Q: The target is a bacterial CheW-like domain-containing protein.

Target sequence: MSIENLNNENVNSELQRFLEFSLGEEDYALPLLSVREVISVPETTPIPKAPSHFLGIMNLRGQVISVVDLRTKLKIKPKENNHEESVIIVDLNGMNLGIVVDSINKVLAFTTDEVNDVPEIESQVNAEYINGVYRKEDALTVLLDVAKVLDLKDLKAVGGLKSAA

Starting nanobody sequence: EVQLVESGGGVVQPGGSLRLSCAASGSLAEINELYWYRQAAGIERELIATILDELDTEYVDSVKGRFTISRDNSENTMYLQMNSLRAEDTGLYYCAANYLSPRYFKEYWGQGTLVTVSS

Computed backbone of the complex, before any changes:
């Protein structure tokens, strides 16, 4: 179900879970159904001429997985002296990849009618990558469209070369 | 490690009630959030209720007002009270739990208990 439908009227909301994480000083979330696991930042094997946000590949239990840094792609400064860096292993449209984040915060559960449109928000991220915002008390969580941020077409091209390498 | 075992499923007529239990082998007090899912034949599992603590619950619209999730950390048990049951509530009911720390996420699932609503 797209976020656009939430903004326009079709409201019998389903209950969904999200994994909340931080990039720099702001909080973001992605659907928990996409999450396979959370791990420490692994050693990666760089691939020549890959985009700067592509840290390389790793072997996770026999599966070759690309590792990308969302902060580099989004031009977000990593937290300094950060011992909480983590990798979220996600399935995005049939592609498993690892996403480096500054920290993993919590699981959120809310209905789709609790998501607000984002006509103007104070965010370090371009609005085109934002599916909506969730507010509770004074906290703001940005629902991030990771597939759109990472331009999944370009990642599929890199992923298609992994079996030849 | 936490192991979850559901019980309380069975056959019930429309309009009837059932109470599902989910017993945990580890302490529920260390678990961030508990869930009930259901799965009808040929359909993907559906999240129907969540509980963080006794006052922080969420429900999908189709069960709101009919089902009540609760947890008893002293008994290491979560419950789902199901009232006004309908044929479309038939399915396999799973309890689930998660533990989340800054560098670790673990999800635990029960084996499921079958609920059949038929006349």
């Amino acid at each position: 179900m797209s976020i656009e439908n939430l903004n326009n009227e079709n409201v019998n909301s389903e209950l969904q879970r999200f994994l909340e994480f931080s990039l720099g000083e702001e909080d973001y979330a992605l659907p928990l159904l996409s999450v396979r696991e959370v791990i420490s930042v692994p050693e990666t094997t760089p691939i020549p001429k890959a985009p700067s946000h592509f840290l390389g590949i790793m072997n996770l239990r026999g599966q070759v997985i690309s590792v990308v840094d969302l902060r580099t792609k989004l031009k977000i400064k990593p937290k300094e002296n950060n011992h909480e860096e983590s990798v979220i292993i996600v399935d995005l449209n049939g592609m498993n990849l690892g996403i480096v984040v500054d920290s993993i915060n919590k699981v959120l559960a809310f209905t789709t009618d609790e998501v607000n449109d984002v006509p103007e928000i104070e965010s370090q991220v371009n609005a085109e990558y934002i599916n909506g915002v969730y507010r509770k008390e004074d906290a703001l969580t940005v629902l991030l469209d990771v597939a759109k941020v990472l331009d999944l077409k370009d990642l599929k091209a890199v992923g298609g070369l992994k079996s030849a390498a | 490690e936490v192991q979850l075992v559901e019980s309380g499923g069975g056959v019930v007529q429309p309009g009837g009630s059932l109470r599902l239990s989910c017993a945990a082998s580890g302490s529920l007090a260390e678990i961030n959030e508990l869930y009930w899912y259901r799965q009808a034949a040929g359909i993907e599992r559906e999240l129907i209720a969540t509980i963080l603590d006794e006052l922080d619950t969420e429900y999908v619209d189709s069960v709101k007002g009919r089902f009540t999730i609760s947890r008893d950390n002293s008994e290491n048990t979560m419950y789902l009270q199901m009232n006004s049951l309908r044929a479309e509530d038939t399915g396999l009911y799973y309890c689930a739990a998660n533990y989340l720390s800054p560098r670790y996420f673990k999800e635990y699932w029960g084996q499921g208990t079958l609920v059949t609503v038929s006349s």

A: All structures and binding effects here are computed predictions, so experiments might show something different.

Q: The first trial is p.Asn98Leu in CDR3, numbering sequentially along each chain. Is it positive, negative or null for affinity?

A: Positive, by prediction. Asn98 only grazes Arg17 and Val107 on the target's strands, whereas leucine settles against Val107. A nonpolar side chain probably suits that valine better than a polar amide does. The binder's Arg103 also gains a hydrogen bond to target Ser86. This variant becomes the reference, the design on which further mutations are made and judged.

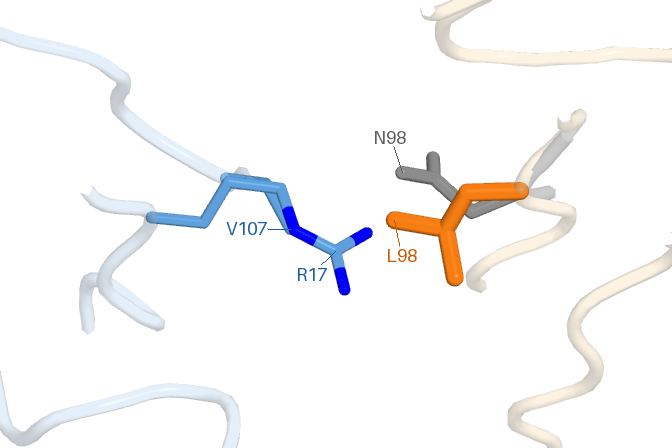
The p.Asn98Leu site, with the old side chain in gray, the new one in orange, and target Arg17 and Val107 in blue. Dashes in these pictures mark polar contacts in a single prediction; the text goes by what most predictions agree on, which may be fewer bonds.

Q: Does p.Glu58Val, in CDR2, strengthen, weaken or preserve binding?

A: Strengthens, by this estimate, and it is carried forward. Glu58 rests on target Ala109 and forms a salt bridge with Lys136, but also sits near the negative Glu114. Valine gives up both charge interactions, keeps Ala109 and adds target Leu15. In this design, extra nonpolar contact may be worth more than a mix of attraction and repulsion.

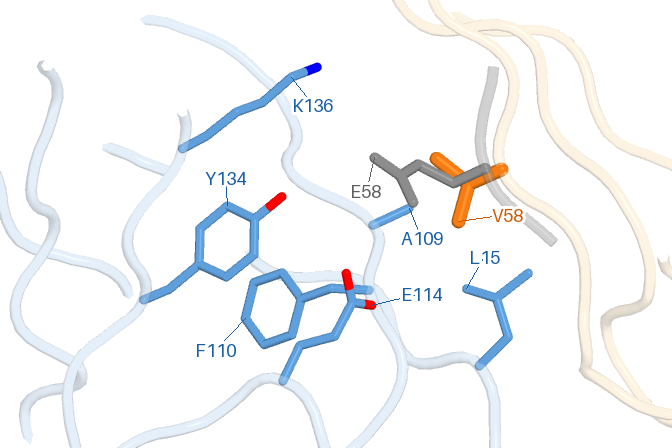
The p.Glu58Val site with target Leu15, Ala109, Glu114 and Lys136.

Q: Is p.Leu100Phe, in CDR3, an improvement over the reference?

A: No, it's predicted to be a large step backward. Leu100 fits against target Leu19, Ile104 and Lys106. Phenylalanine lies along the target strand from Ile104 to Val107 but loses Leu19, and the bond from binder Arg103 to target Ser86 goes too. The flat ring may be unable to sit where branched leucine does, so Leu100 stays.

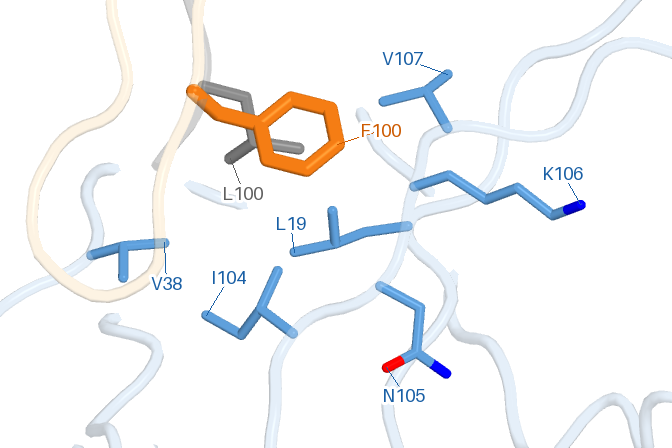
The p.Leu100Phe site with target Leu19, Val38 and Ile104 through Val107.

Q: What is the expected effect of p.Glu107Leu, also in CDR3?

A: It's expected to diminish binding sharply. Glu107 forms a salt bridge with target Arg17, which leucine cannot make. That loss may matter here, but the variant has no reliably modelled binding position, so its contacts are unknown. The reference keeps glutamate.

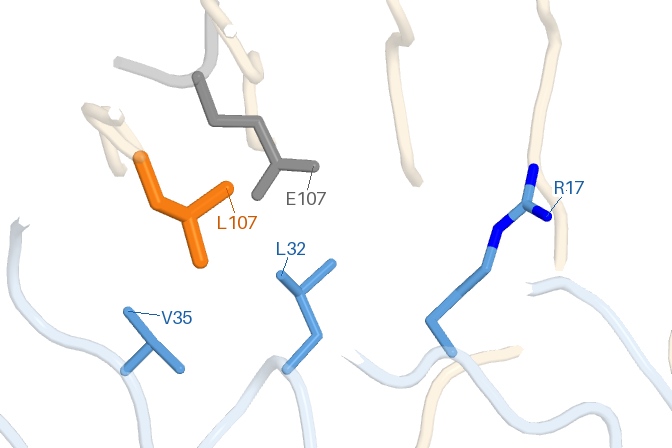
The p.Glu107Leu site with target Arg17, Leu32 and Val35.

Q: Is the CDR3 combination p.Arg103Ser + p.Tyr104Ser + p.Phe105Leu an upgrade?

A: Yes, it's a predicted upgrade, and the new reference. Arg103 hydrogen-bonds to target Ser40, Ser86 and the backbone of Glu85, while Ser103 only skims Val38 through Ser40. Tyr104 hardly reaches target Val38, but Ser104 makes a backbone-to-backbone hydrogen bond with it. Phe105 covers target Leu32, Val35, Glu37 and Val38, and Leu105 keeps just Val38.

The binder also shifts, bringing framework Tyr37 against target Glu9 and Glu44 against target Asn10, whose backbone bonds to that of binder Arg45. Smaller side chains may let CDR3 approach the Val38 strand more closely, though no single mutation can take the credit.

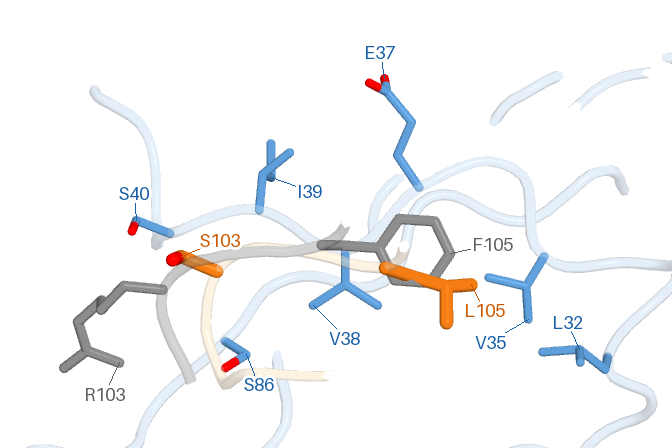
The p.Arg103Ser + p.Phe105Leu sites with target Leu32, Val35, Val38, Ser40 and Ser86.

Q: Rate p.Glu107Arg as positive, negative or null for affinity.

A: Null, as predicted for this reference, and it isn't kept. Glu107 now touches target Leu6 as well as pairing with Arg17. Arginine trades these for hydrogen bonds to the backbone of target Leu32 and Val35. Either those compensate, or the salt bridge matters little in the shifted arrangement.

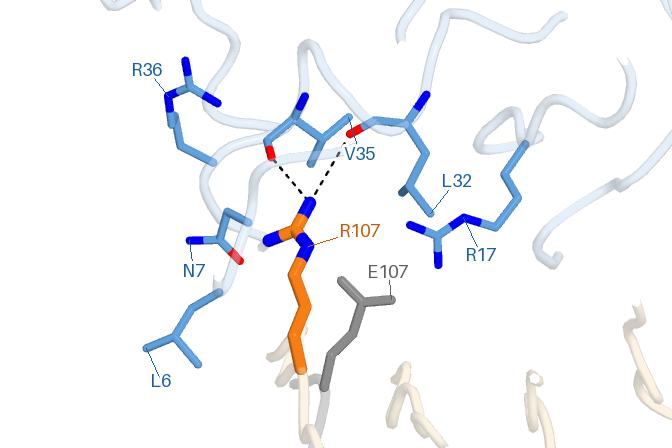
The p.Glu107Arg site with target Leu6, Arg17, Leu32 and Val35.

Q: What is your best estimate for p.Glu30Asp, in CDR1: does it strengthen, weaken or preserve binding?

A: Preserves it, by this estimate. Neither acid makes a lasting contact with the target, so shortening the side chain plausibly changes little. Binder Thr50 gains contact with target Ala109 without evident benefit, and Glu30 stays.

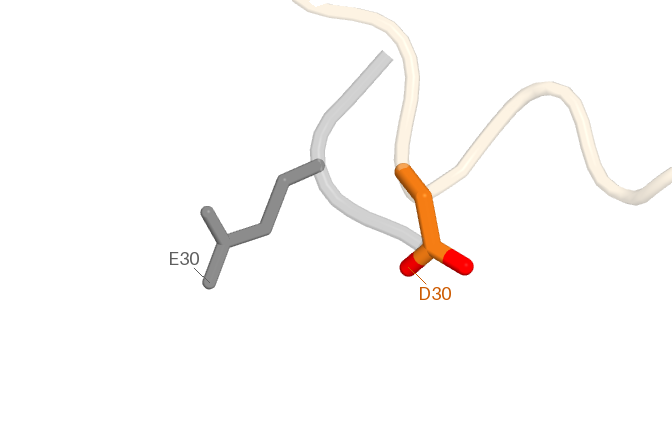
The p.Glu30Asp site, with no target residue near enough to draw.

Q: Does p.Leu105Trp improve on the reference?

A: No, the prediction is a major step backward. Leucine leans on target Val38, and tryptophan spreads over Leu19, Leu32, Val35 and Glu37 as well. Binder Thr50 and Val58 reach target Ala109, but the framework loses its Glu9 contact and its backbone bond to Asn10. The bulky ring may disturb how the binder sits despite touching more of the target. Leu105 remains.

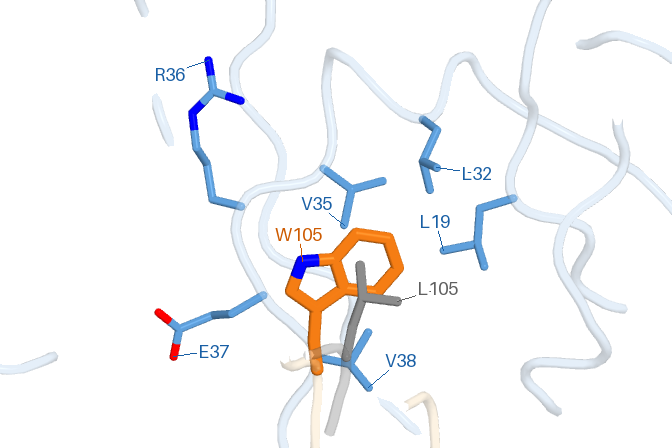
The p.Leu105Trp site with target Leu19, Leu32, Val35, Glu37 and Val38.

Q: What effect should I expect from p.Tyr35Gln, in CDR1?

A: It's expected to have essentially no effect. Tyr35 lies against target Arg17, which glutamine only brushes. The binder repositions, with its Glu33 forming a salt bridge to Arg17 and its Leu52 meeting target Ala109, while the Glu9 contact and Asn10 backbone bond disappear. Gains and losses may cancel, and the reference is unchanged.

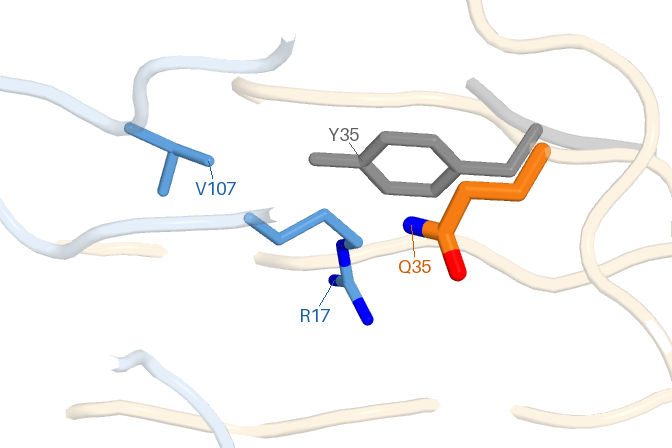
The p.Tyr35Gln site with target Arg17 and Val107.

Q: Is p.Ser104Val an upgrade over the reference?

A: No, it's modelled as a sideways move. Serine's backbone hydrogen bond to target Val38 gives way to a glancing contact from valine. This suggests that the bond alone doesn't account for the triple mutation's gain. Ser104 is retained.

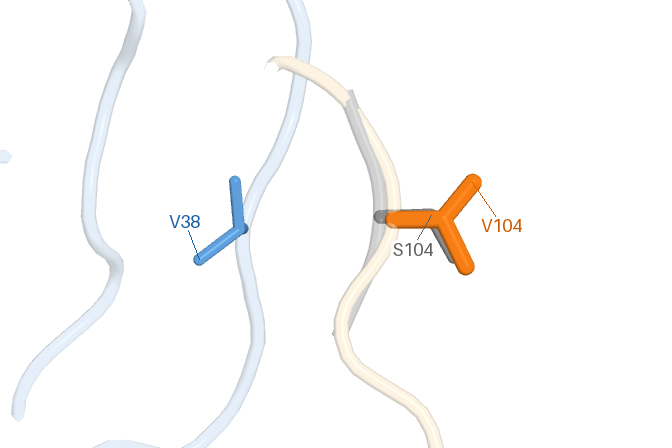
The p.Ser104Val site with target Val38.

Q: On the current reference, is p.Glu107Leu positive, negative or null?

A: Null, the prediction says. Leucine loses the salt bridge to target Arg17 but still touches Leu6. Binder Thr50 and Val58 gain target Ala109, and Val58 also reaches Phe110. The same mutation is very costly before the triple mutation, so reliance on that bridge seems to depend on the rest of CDR3. With nothing gained, Glu107 stays.

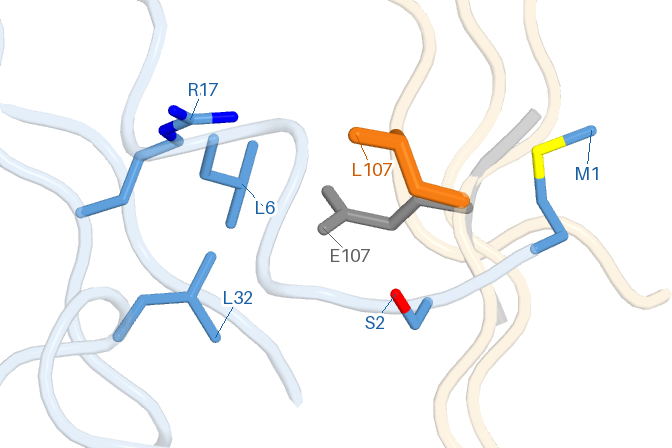
The p.Glu107Leu site with target Leu6, Arg17 and Leu32.

Q: Does p.Ser103Gly + p.Ser104Lys + p.Leu105Val strengthen, weaken or preserve binding?

A: Weakens it greatly, by this estimate. The backbone bond to target Val38 moves from binder position 104 to Gly103, Lys104 scarcely touches that valine, and Val105 contacts target Glu37 as well as Val38. Binder Tyr35 gains a hydrogen bond to target Arg17, and binder Val58 meets Ala109, but the framework lets go of target Glu9 and Asn10. Glycine may loosen the loop, or valine may fit less well than leucine. Their effects can't be separated, and none of the three mutations is kept.

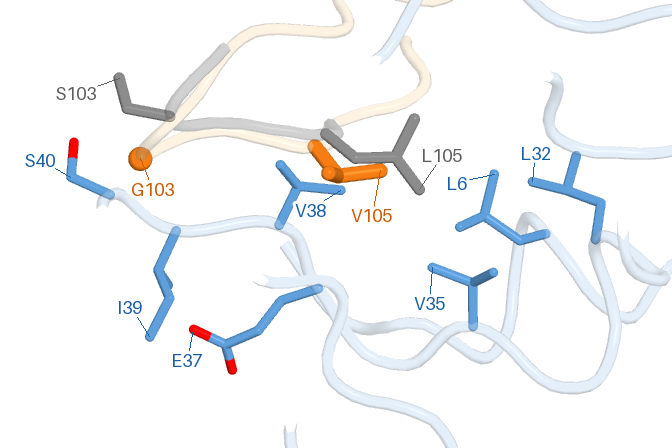
The p.Ser103Gly + p.Leu105Val sites with target Glu37, Val38, Ile39 and Ser40.

Q: Is the CDR3 variant p.Pro102Leu an improvement?

A: No, it's a predicted step backward. Leucine keeps proline's backbone hydrogen bond to target Ser86 and adds contacts with Glu84 and Ile104. Elsewhere, binder Tyr35 bonds to target Arg17 and binder Glu46 meets Ser13, but the hold on target Glu9 and Asn10 is lost. Proline restricts the backbone and may maintain a useful loop shape, so Pro102 stays.

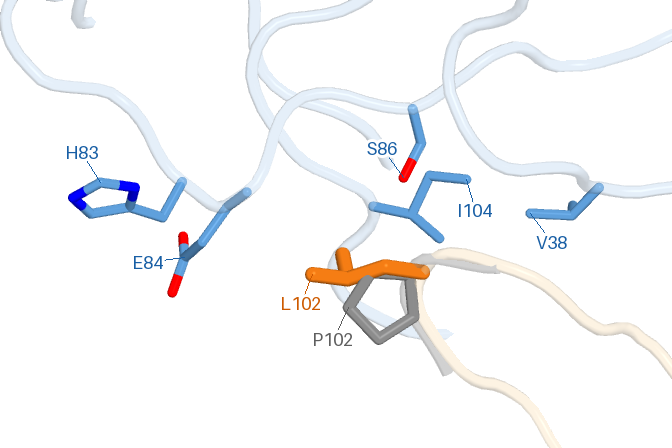
The p.Pro102Leu site with target Glu84, Ser86 and Ile104.

Q: In short, what is the expected effect of p.Tyr35Glu?

A: No appreciable effect is expected. Glutamate replaces the ring's contact with target Arg17 by a salt bridge, while the binder shifts and its framework leaves target Glu9 and Asn10. Pairing charges here appears no better than laying a ring against the arginine, and Tyr35 is kept.

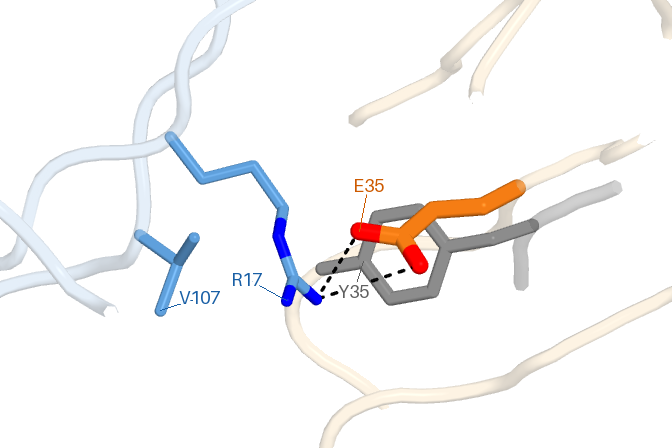
The p.Tyr35Glu site with target Arg17 and Val107.

Q: Is p.Val58Glu, which restores the starting residue, an upgrade?

A: No, it's computed to be a sideways move. Glutamate loses valine's contact with target Leu15 and sits near the like-charged Glu114. Binder Thr50 gains target Ala109, and the framework loses Glu9 and Asn10. These contacts don't explain why valine's earlier advantage fades. Val58 remains.

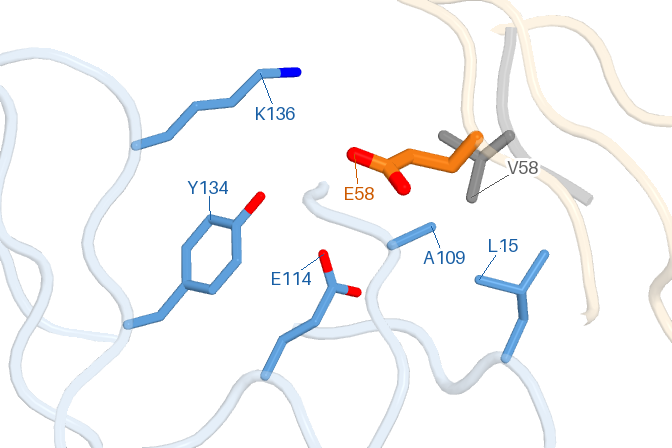
The p.Val58Glu site with target Leu15, Ala109, Glu114 and Lys136.

Q: Rate p.Leu52Asp, in CDR2, as positive, negative or null.

A: Positive, according to the prediction, and it joins the reference. Neither leucine nor aspartate touches the target consistently, and the backbone bond from binder Arg45 to target Asn10 is lost. Aspartate generally suits a water-exposed position better, but the contacts offer no explanation for the gain.

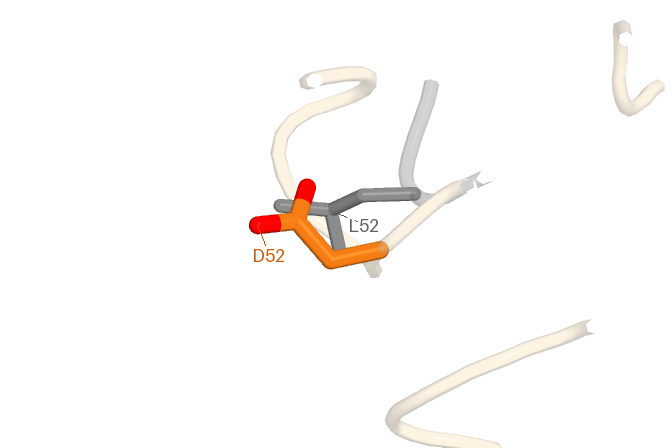
The p.Leu52Asp site, with no target residue near enough to draw.

Q: With Asp52 in the binder, does p.Val58Glu strengthen, weaken or preserve binding?

A: Preserves it, by this estimate. Here glutamate touches target Leu15 just as valine does, and its salt bridge to Lys136 may offset repulsion from Glu114. The reference keeps Val58.

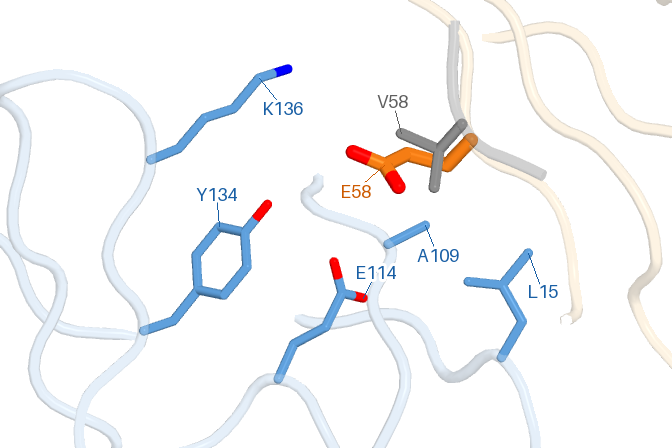
The p.Val58Glu site with target Leu15, Glu114, Tyr134 and Lys136.

Q: Which design ranks best overall?

A: The one carrying p.Leu52Asp + p.Glu58Val + p.Asn98Leu + p.Arg103Ser + p.Tyr104Ser + p.Phe105Leu. It is predicted to bind far better than the start, and its interface is modelled with confidence.

Its sequence: EVQLVESGGGVVQPGGSLRLSCAASGSLAEINELYWYRQAAGIERELIATIDDELDTVYVDSVKGRFTISRDNSENTMYLQMNSLRAEDTGLYYCAALYLSPSSLKEYWGQGTLVTVSS

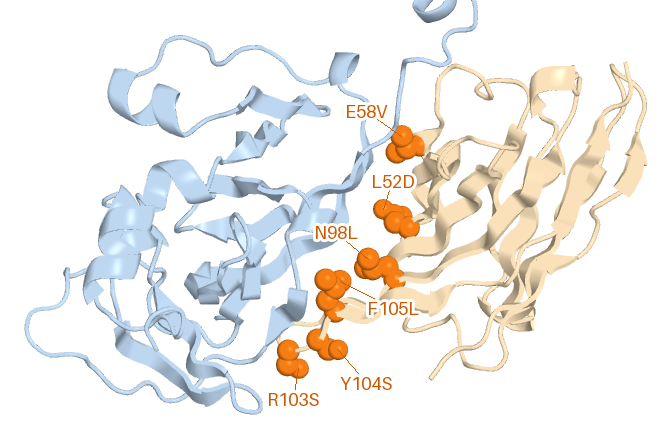
The whole final complex, with the target in pale blue, the binder in pale orange and side chains that differ from the start as orange spheres.

Q: What does this target want from a binder?

A: The predictions favor medium-sized nonpolar side chains in CDR3, mostly against the target's strands. Binder Leu98 meets target Val107, binder Leu100 meets Leu19, Ile104 and Lys106, and binder Leu105 meets Val35 and Val38. They also favor proline at 102, with its backbone bond to target Ser86, and serines at 103 and 104 in combination with Leu105.

Target Arg17 is surrounded by the binder's Tyr35, Tyr37, Leu47 and Glu107, while target Leu15 meets the binder's Leu47, Val58 and Val60, and target Ala109 meets Thr50. This region seems more forgiving. Binder position 35 accepts glutamine or glutamate, and in the later designs 58 accepts glutamate and 107 accepts leucine or arginine. Aspartate is favored over leucine at 52 without any steady contact.

The predictions argue against a large aromatic at 100 or 105, leucine at 102, the glycine, lysine and valine combination at 103 to 105, and leucine at 107 while Arg103, Tyr104 and Phe105 are present. Fit and loop shape appear to count for more than touching additional target residues.